Student: How does a binder grip a surface where tyrosine rings and small greasy side chains lie among polar groups that give up water only at a cost? That is the problem posed by this site on the toxin component of a Mobiluncus mulieris toxin-antitoxin system.

The target is: MSKIIPSAYKHGFTDADILCAWDNYVWQIVEVQEPPKVIRLGYDSKARALEVGGVFDSEDWLIIHAMKARKKYLQQVPMPVRGYLL

The starting 92-residue minibinder is: GLRVELDRVPPPIPAGREVLLIRRGIVVPARVLSDEVEPDPDDPDAVIVFLDVDSDDPDEAILARAPNANPLLLYMNDEGEPAAVQARLLPQ

Modelled complex:
Amino acid sequence: MSKIIPSAYKHGFTDADILCAWDNYVWQIVEVQEPPKVIRLGYDSKARALEVGGVFDSEDWLIIHAMKARKKYLQQVPMPVRGYLL
Amino acid sequence: GLRVELDRVPPPIPAGREVLLIRRGIVVPARVLSDEVEPDPDDPDAVIVFLDVDSDDPDEAILARAPNANPLLLYMNDEGEPAAVQARLLPQ
Repeated sequence: MSKIIPSAYKHGFTDADILCAWDNYVWQIVEVQEPPKVIRLGYDSKARALEVGGVFDSEDWLIIHAMKARKKYLQQVPMPVRGYLL
Repeated sequence: GLRVELDRVPPPIPAGREVLLIRRGIVVPARVLSDEVEPDPDDPDAVIVFLDVDSDDPDEAILARAPNANPLLLYMNDEGEPAAVQARLLPQ
């Protein structure tokens, strides 16, 4: 289960955009192991590349962050997917 | 190959177009087998498209990993821009 908290709306993306990129991610970066905190790089239904941050809270992912994907994360994506991101 | 149901997009994705089928951290390169799309008789806003999947796994293993997922199909359109459409995997 995934829940979106208010901080994730800061950059103006909708629930649908955020969940599309979160669920259909192409790459995941683990920032903290315990509790798990990750950045997922994915596409929304408008083909925008988003970075979506989540923290695992016992049984649920809490989505805390969503914005246009930044280059520092995009550089970590391997081929062939990186070719579609740029 | 995989049968997927897509929301209708104008213009239709042409046969031979390279696409990425994306779900939950799995990225599967594929190619559209036919530009003749079959309307879904149960949903007039949807079309059924056949994909040739570039994977060592059998099609059934790919389907088993995504039984209830609505993956995203990502491709480069005729203008050279990324385009996306929601997909639904169909029973094979």

Tutor: Every structure and binding outcome here is computed, not measured. Each step makes replacements in the binder and is compared with the baseline, the best design so far.

Student: Up, down or flat: what does L72->Y do to binding?

Tutor: Down, by prediction. The binder's L72 sits on a strand against target N24 and Y43. The tyrosine variant has no reliable pose, so the cause is unclear.

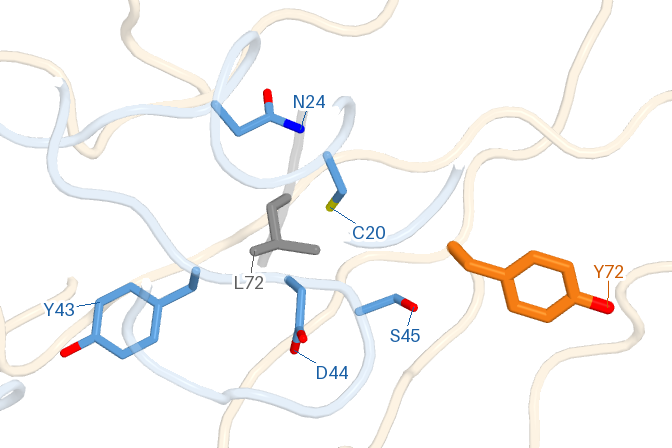
L72->Y overlaid on the earlier pose near target N24 and Y43, with the old side chain gray, the new orange and target residues blue. Throughout, dashed lines are the polar contacts of just the one model drawn; the description keeps to bonds found in a majority of the models.

Student: Does L20->V with I22->W lose or gain affinity?

Tutor: It loses predicted affinity. On one binder strand, L20 meets target Y84, and I22 meets target N24 and V26. Shrinking one and enlarging the other may spoil the fit, but no dependable pose shows how.

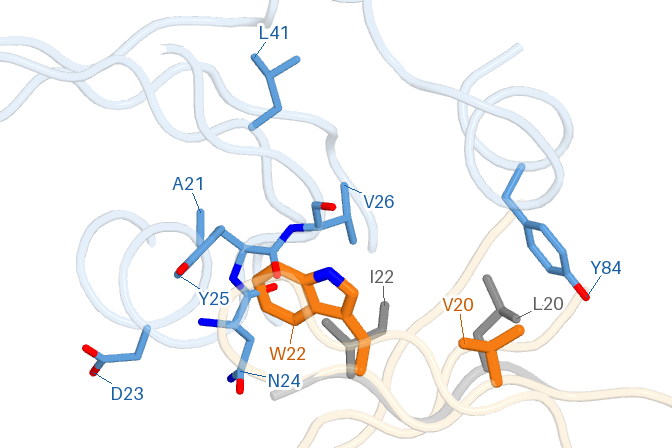
L20->V and I22->W overlaid on the earlier pose near target N24, V26 and Y84.

Student: Would you expect I22->S to loosen the hold?

Tutor: Yes, the modelled hold loosens, and the pose becomes uncertain. Small, polar serine probably cannot cover target V26 as isoleucine does.

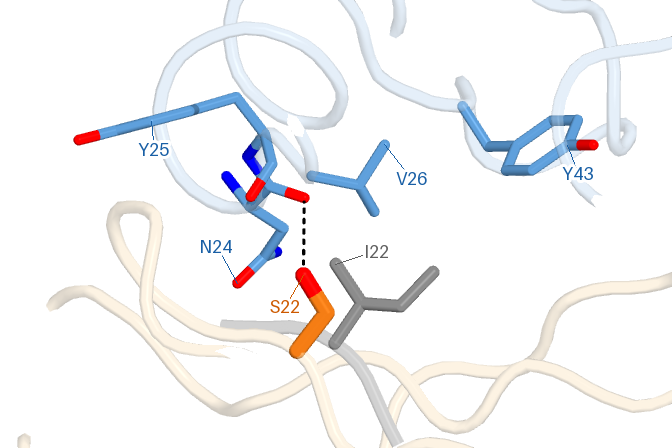
I22->S near target N24 and V26.

Student: After G25->F, does binding go down?

Tutor: No, it is predicted to stay about level. This binder loop position keeps its backbone hydrogen bond with target Y25, and the ring adds packing on target Y25, V26 and W27. Extra contact brings no clear benefit, so glycine stays.

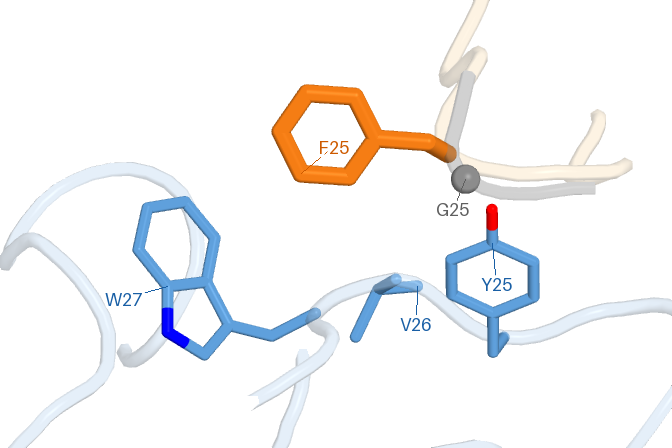
G25->F beside target Y25, V26 and W27.

Student: What is the verdict on L72->E?

Tutor: Unfavourable; computed binding falls, with no trustworthy pose. Burying a charge where leucine meets target N24 and Y43 is plausibly costly.

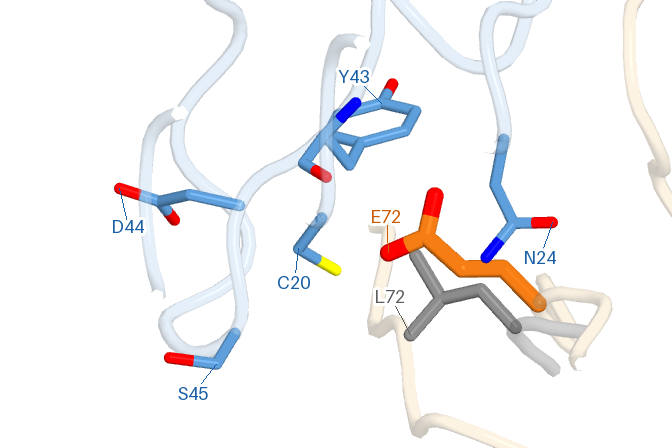
L72->E near target C20, N24 and Y43.

Student: Up, down or flat for G25->Y with L72->F?

Tutor: Down, in the prediction, and neither ring can be placed with confidence. A ring alone is tolerated at binder position 25 but not at 72 on this baseline, so I suspect 72 without being able to isolate it.

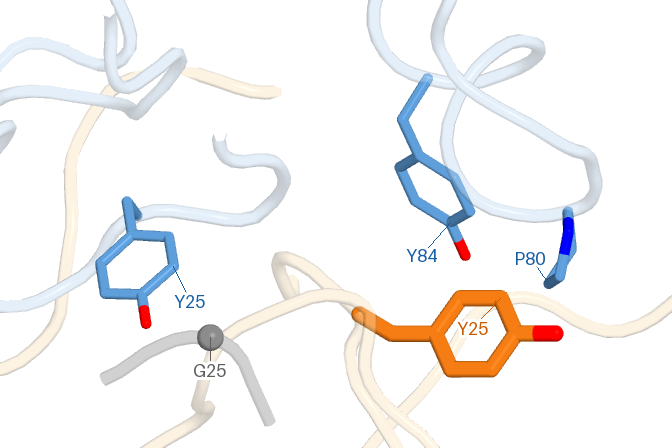
G25->Y overlaid on the earlier pose, with target Y25, P80 and Y84.

Student: Is affinity lost or gained with R24->I and L74->F?

Tutor: Lost, as modelled. The binder's loop residue R24 has a backbone hydrogen bond with target D23, and its L74 lies against target Y43 and Y84. Without a settled pose, either replacement could be responsible.

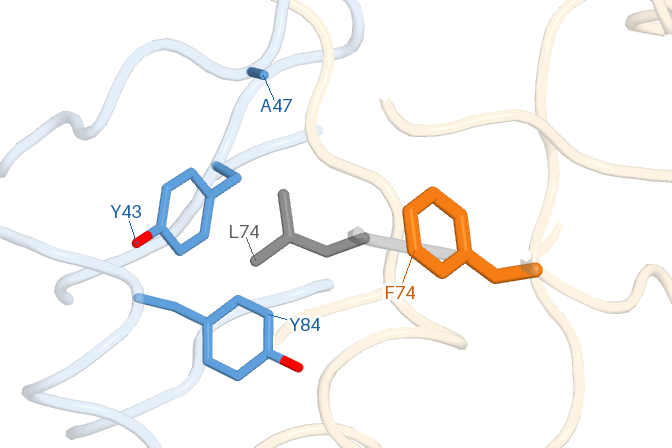
L74->F overlaid on the earlier pose near target Y43 and Y84.

Student: Should L20->N with A84->E loosen the hold?

Tutor: Yes, it is expected to loosen, and no clear pose emerges. Binder L20 touches target Y84, and binder A84 touches target A47. Both nonpolar contacts receive polar side chains, a likely mismatch.

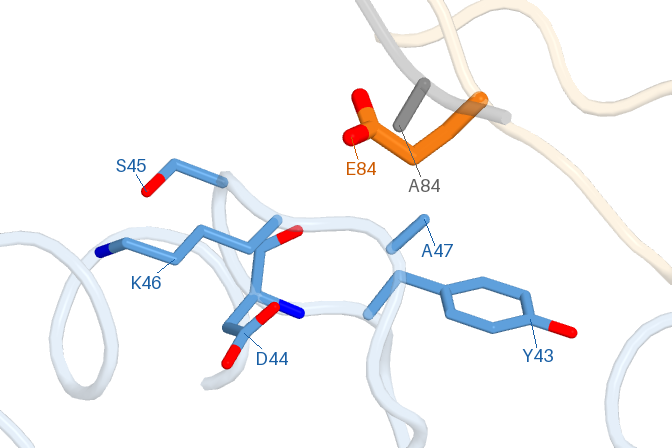
A84->E near target Y43, K46 and A47.

Student: Does binding drop after Y75->F?

Tutor: No, predicted binding rises, making this the baseline. With or without its hydroxyl, this strand residue only grazes target Y84, so the contacts do not explain the gain.

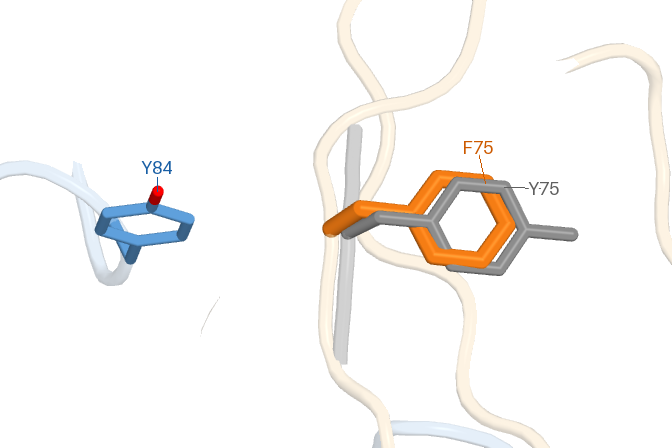
Y75->F with target Y84.

Student: How do you judge N70->S with F75->Y?

Tutor: Favourable; modelled binding goes up. Binder N70, in a loop, only brushes target N24, whereas S70 hydrogen-bonds to it through its own backbone. The restored tyrosine makes no lasting contact, and binder L74 gains target L85. Both replacements carry forward, leaving serine as the only difference from the start, which suggests it helps.

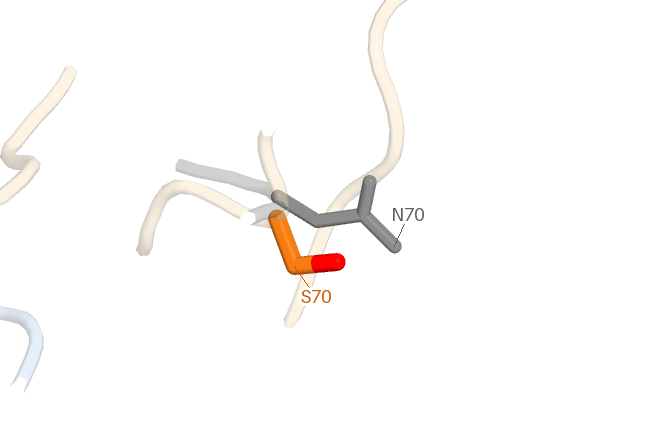
N70->S, with no target residue close enough to draw.

Student: Up, down or flat for I22->A with R23->E?

Tutor: Sharply down, by prediction, with no credible pose. Alanine shortens the side chain that meets target V26, and glutamate reverses a charge at the fringe of target D23 and N24. Lost packing and repulsion from that aspartate may both contribute.

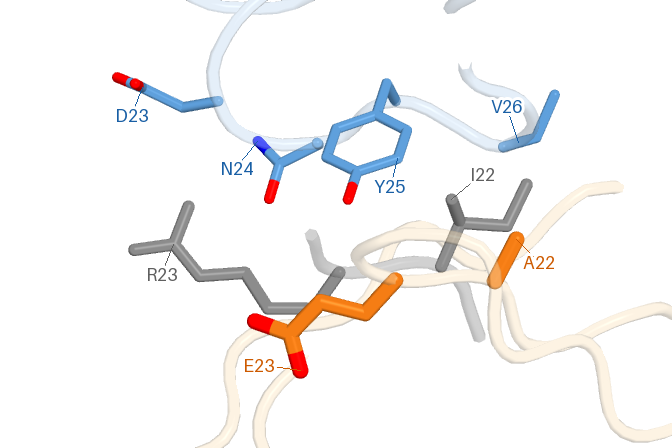
I22->A and R23->E near target D23, N24 and V26.

Student: Does V19->M with D35->Q lose or gain affinity?

Tutor: It gains computed affinity, and both join the baseline. Before and after, binder position 19 only skims target Y84, and position 35 has no stable contact. Binder Q86 newly meets target C20, so the effect may be indirect.

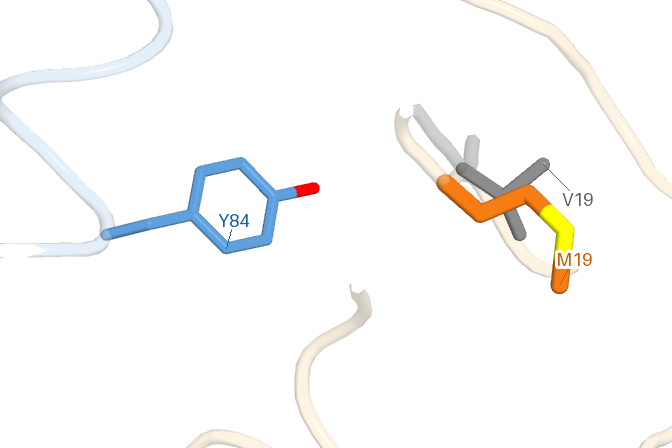
V19->M with target Y84.

Student: Would G25->D, Y75->H and P82->F loosen the hold?

Tutor: Yes, the predicted hold loosens greatly. The aspartate rests on target Y25, but its backbone bond there passes to binder R24. Histidine makes no stable contact, and phenylalanine reaches target L85 where proline skirted target A47 and Y84. Binder P29 gains target Y84, while binder L20 and Q86 lose target V81 and C20 respectively. The interface seems to shift, with no single culprit.

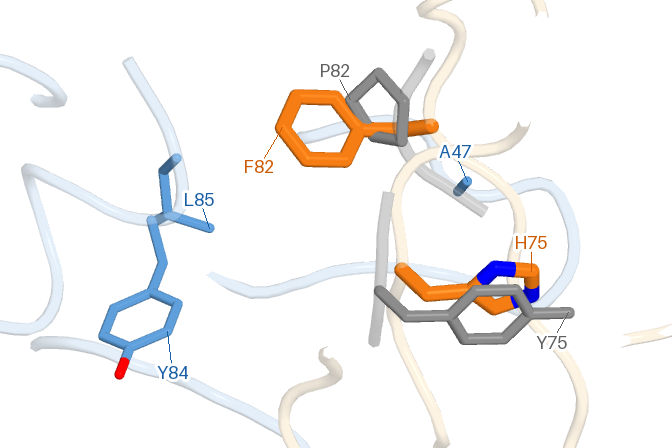
P82->F and Y75->H near target A47, Y84 and L85.

Student: After V32->L, L72->I and L74->A, does binding fall?

Tutor: Yes, steeply, in the model. Binder position 32 stays off the interface, and isoleucine keeps leucine's contacts with target C20, N24 and Y43. Alanine at 74 retains target Y43 but loses Y84, and binder Q86 again leaves target C20. I suspect a gap beside the two tyrosines, though no replacement is isolated.

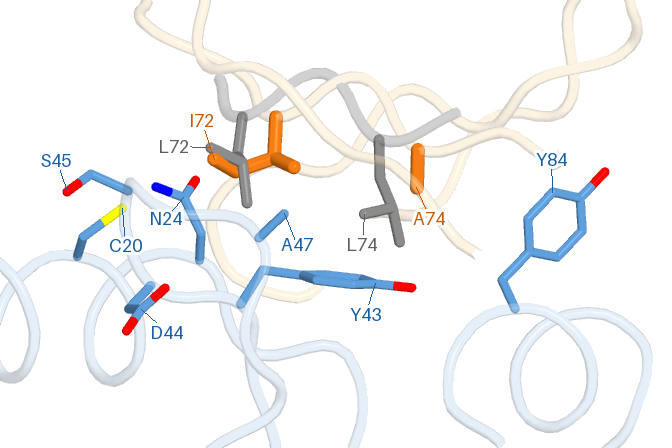
L72->I and L74->A near target C20, N24, Y43 and Y84.

Student: What is the verdict on S34->R, L72->Y and Q86->L?

Tutor: Very favourable; predicted binding rises greatly, and all three enter the baseline. Binder Y72 contacts target N24, Y25, V26, G42 and Y43, and hydrogen-bonds to the Y43 backbone. It gives up target C20, which binder L86 covers with a greasier side chain than glutamine. Binder R34 makes no steady contact.

Elsewhere, binder L20 gains target P80, I22 trades target N24 for V81, and R23 hydrogen-bonds to target N24, while two backbone bonds from the binder's 24–25 loop are lost. Since L72->Y alone lowers predicted binding in the starting design, its value apparently depends on the surrounding residues.

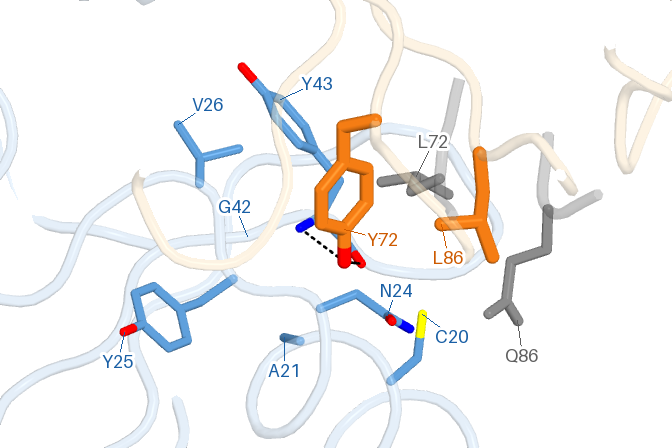
L72->Y and Q86->L among target C20, N24, Y25, V26 and Y43.

Student: Up, down or flat for R24->Q with L74->H?

Tutor: Far down, as computed. Glutamine keeps arginine's hydrogen bonds to the backbones of target D23 and Y25 and removes a like charge near target R40, but stops packing on D23. Histidine still touches target Y43 and Y84, adding a hydrogen bond to Y43. Binder L20, R23 and Y72 lose packing on target V81, N24 and Y25 respectively. Perhaps a polar ring suits this spot less than leucine, but the two effects cannot be separated.

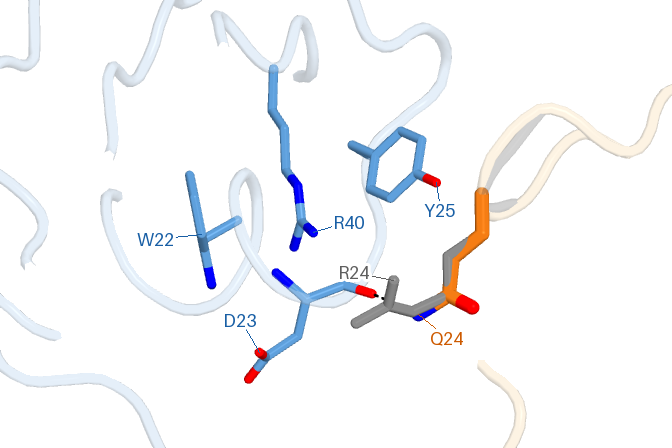
R24->Q near target D23, Y25 and R40.

Student: Which design is best overall?

Tutor: The one carrying V19->M, S34->R, D35->Q, N70->S, L72->Y and Q86->L. It has a confident pose and is predicted to bind far better than the start.

Its sequence is: GLRVELDRVPPPIPAGREMLLIRRGIVVPARVLRQEVEPDPDDPDAVIVFLDVDSDDPDEAILARAPNASPYLLYMNDEGEPAAVLARLLPQ

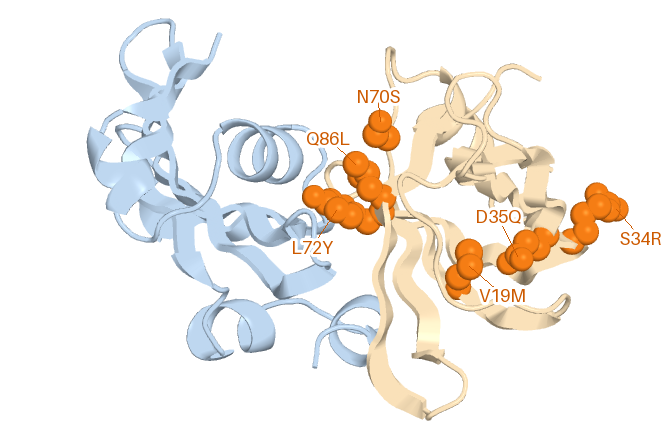
The final complex, with the target pale blue, the binder pale orange and side chains that differ from the start as orange spheres.

Student: So what does this target want from a binder?

Tutor: The predictions favour nonpolar strand residues edged by hydrogen bonds. Binder L20, I22 and V27 cover the target patch of V26, P80, V81 and Y84. Binder L74, M76, P82 and A84 together meet target Y43 and Y84, and L86 covers target C20. In this setting, binder position 72 suits tyrosine, which both packs and bonds to the target backbone. At the edge, binder R23, R24 and G25 hydrogen-bond along target residues 23 to 26, and serine is favoured at binder position 70.

The predictions argue against serine at binder position 22 and glutamate at 72. Less certainly, because those replacements come in groups, they discourage shrinking 20, 22 or 74, putting rings at 22 or 74, and adding acids at 23, 25 or 84. More contact alone does not ensure better predicted binding.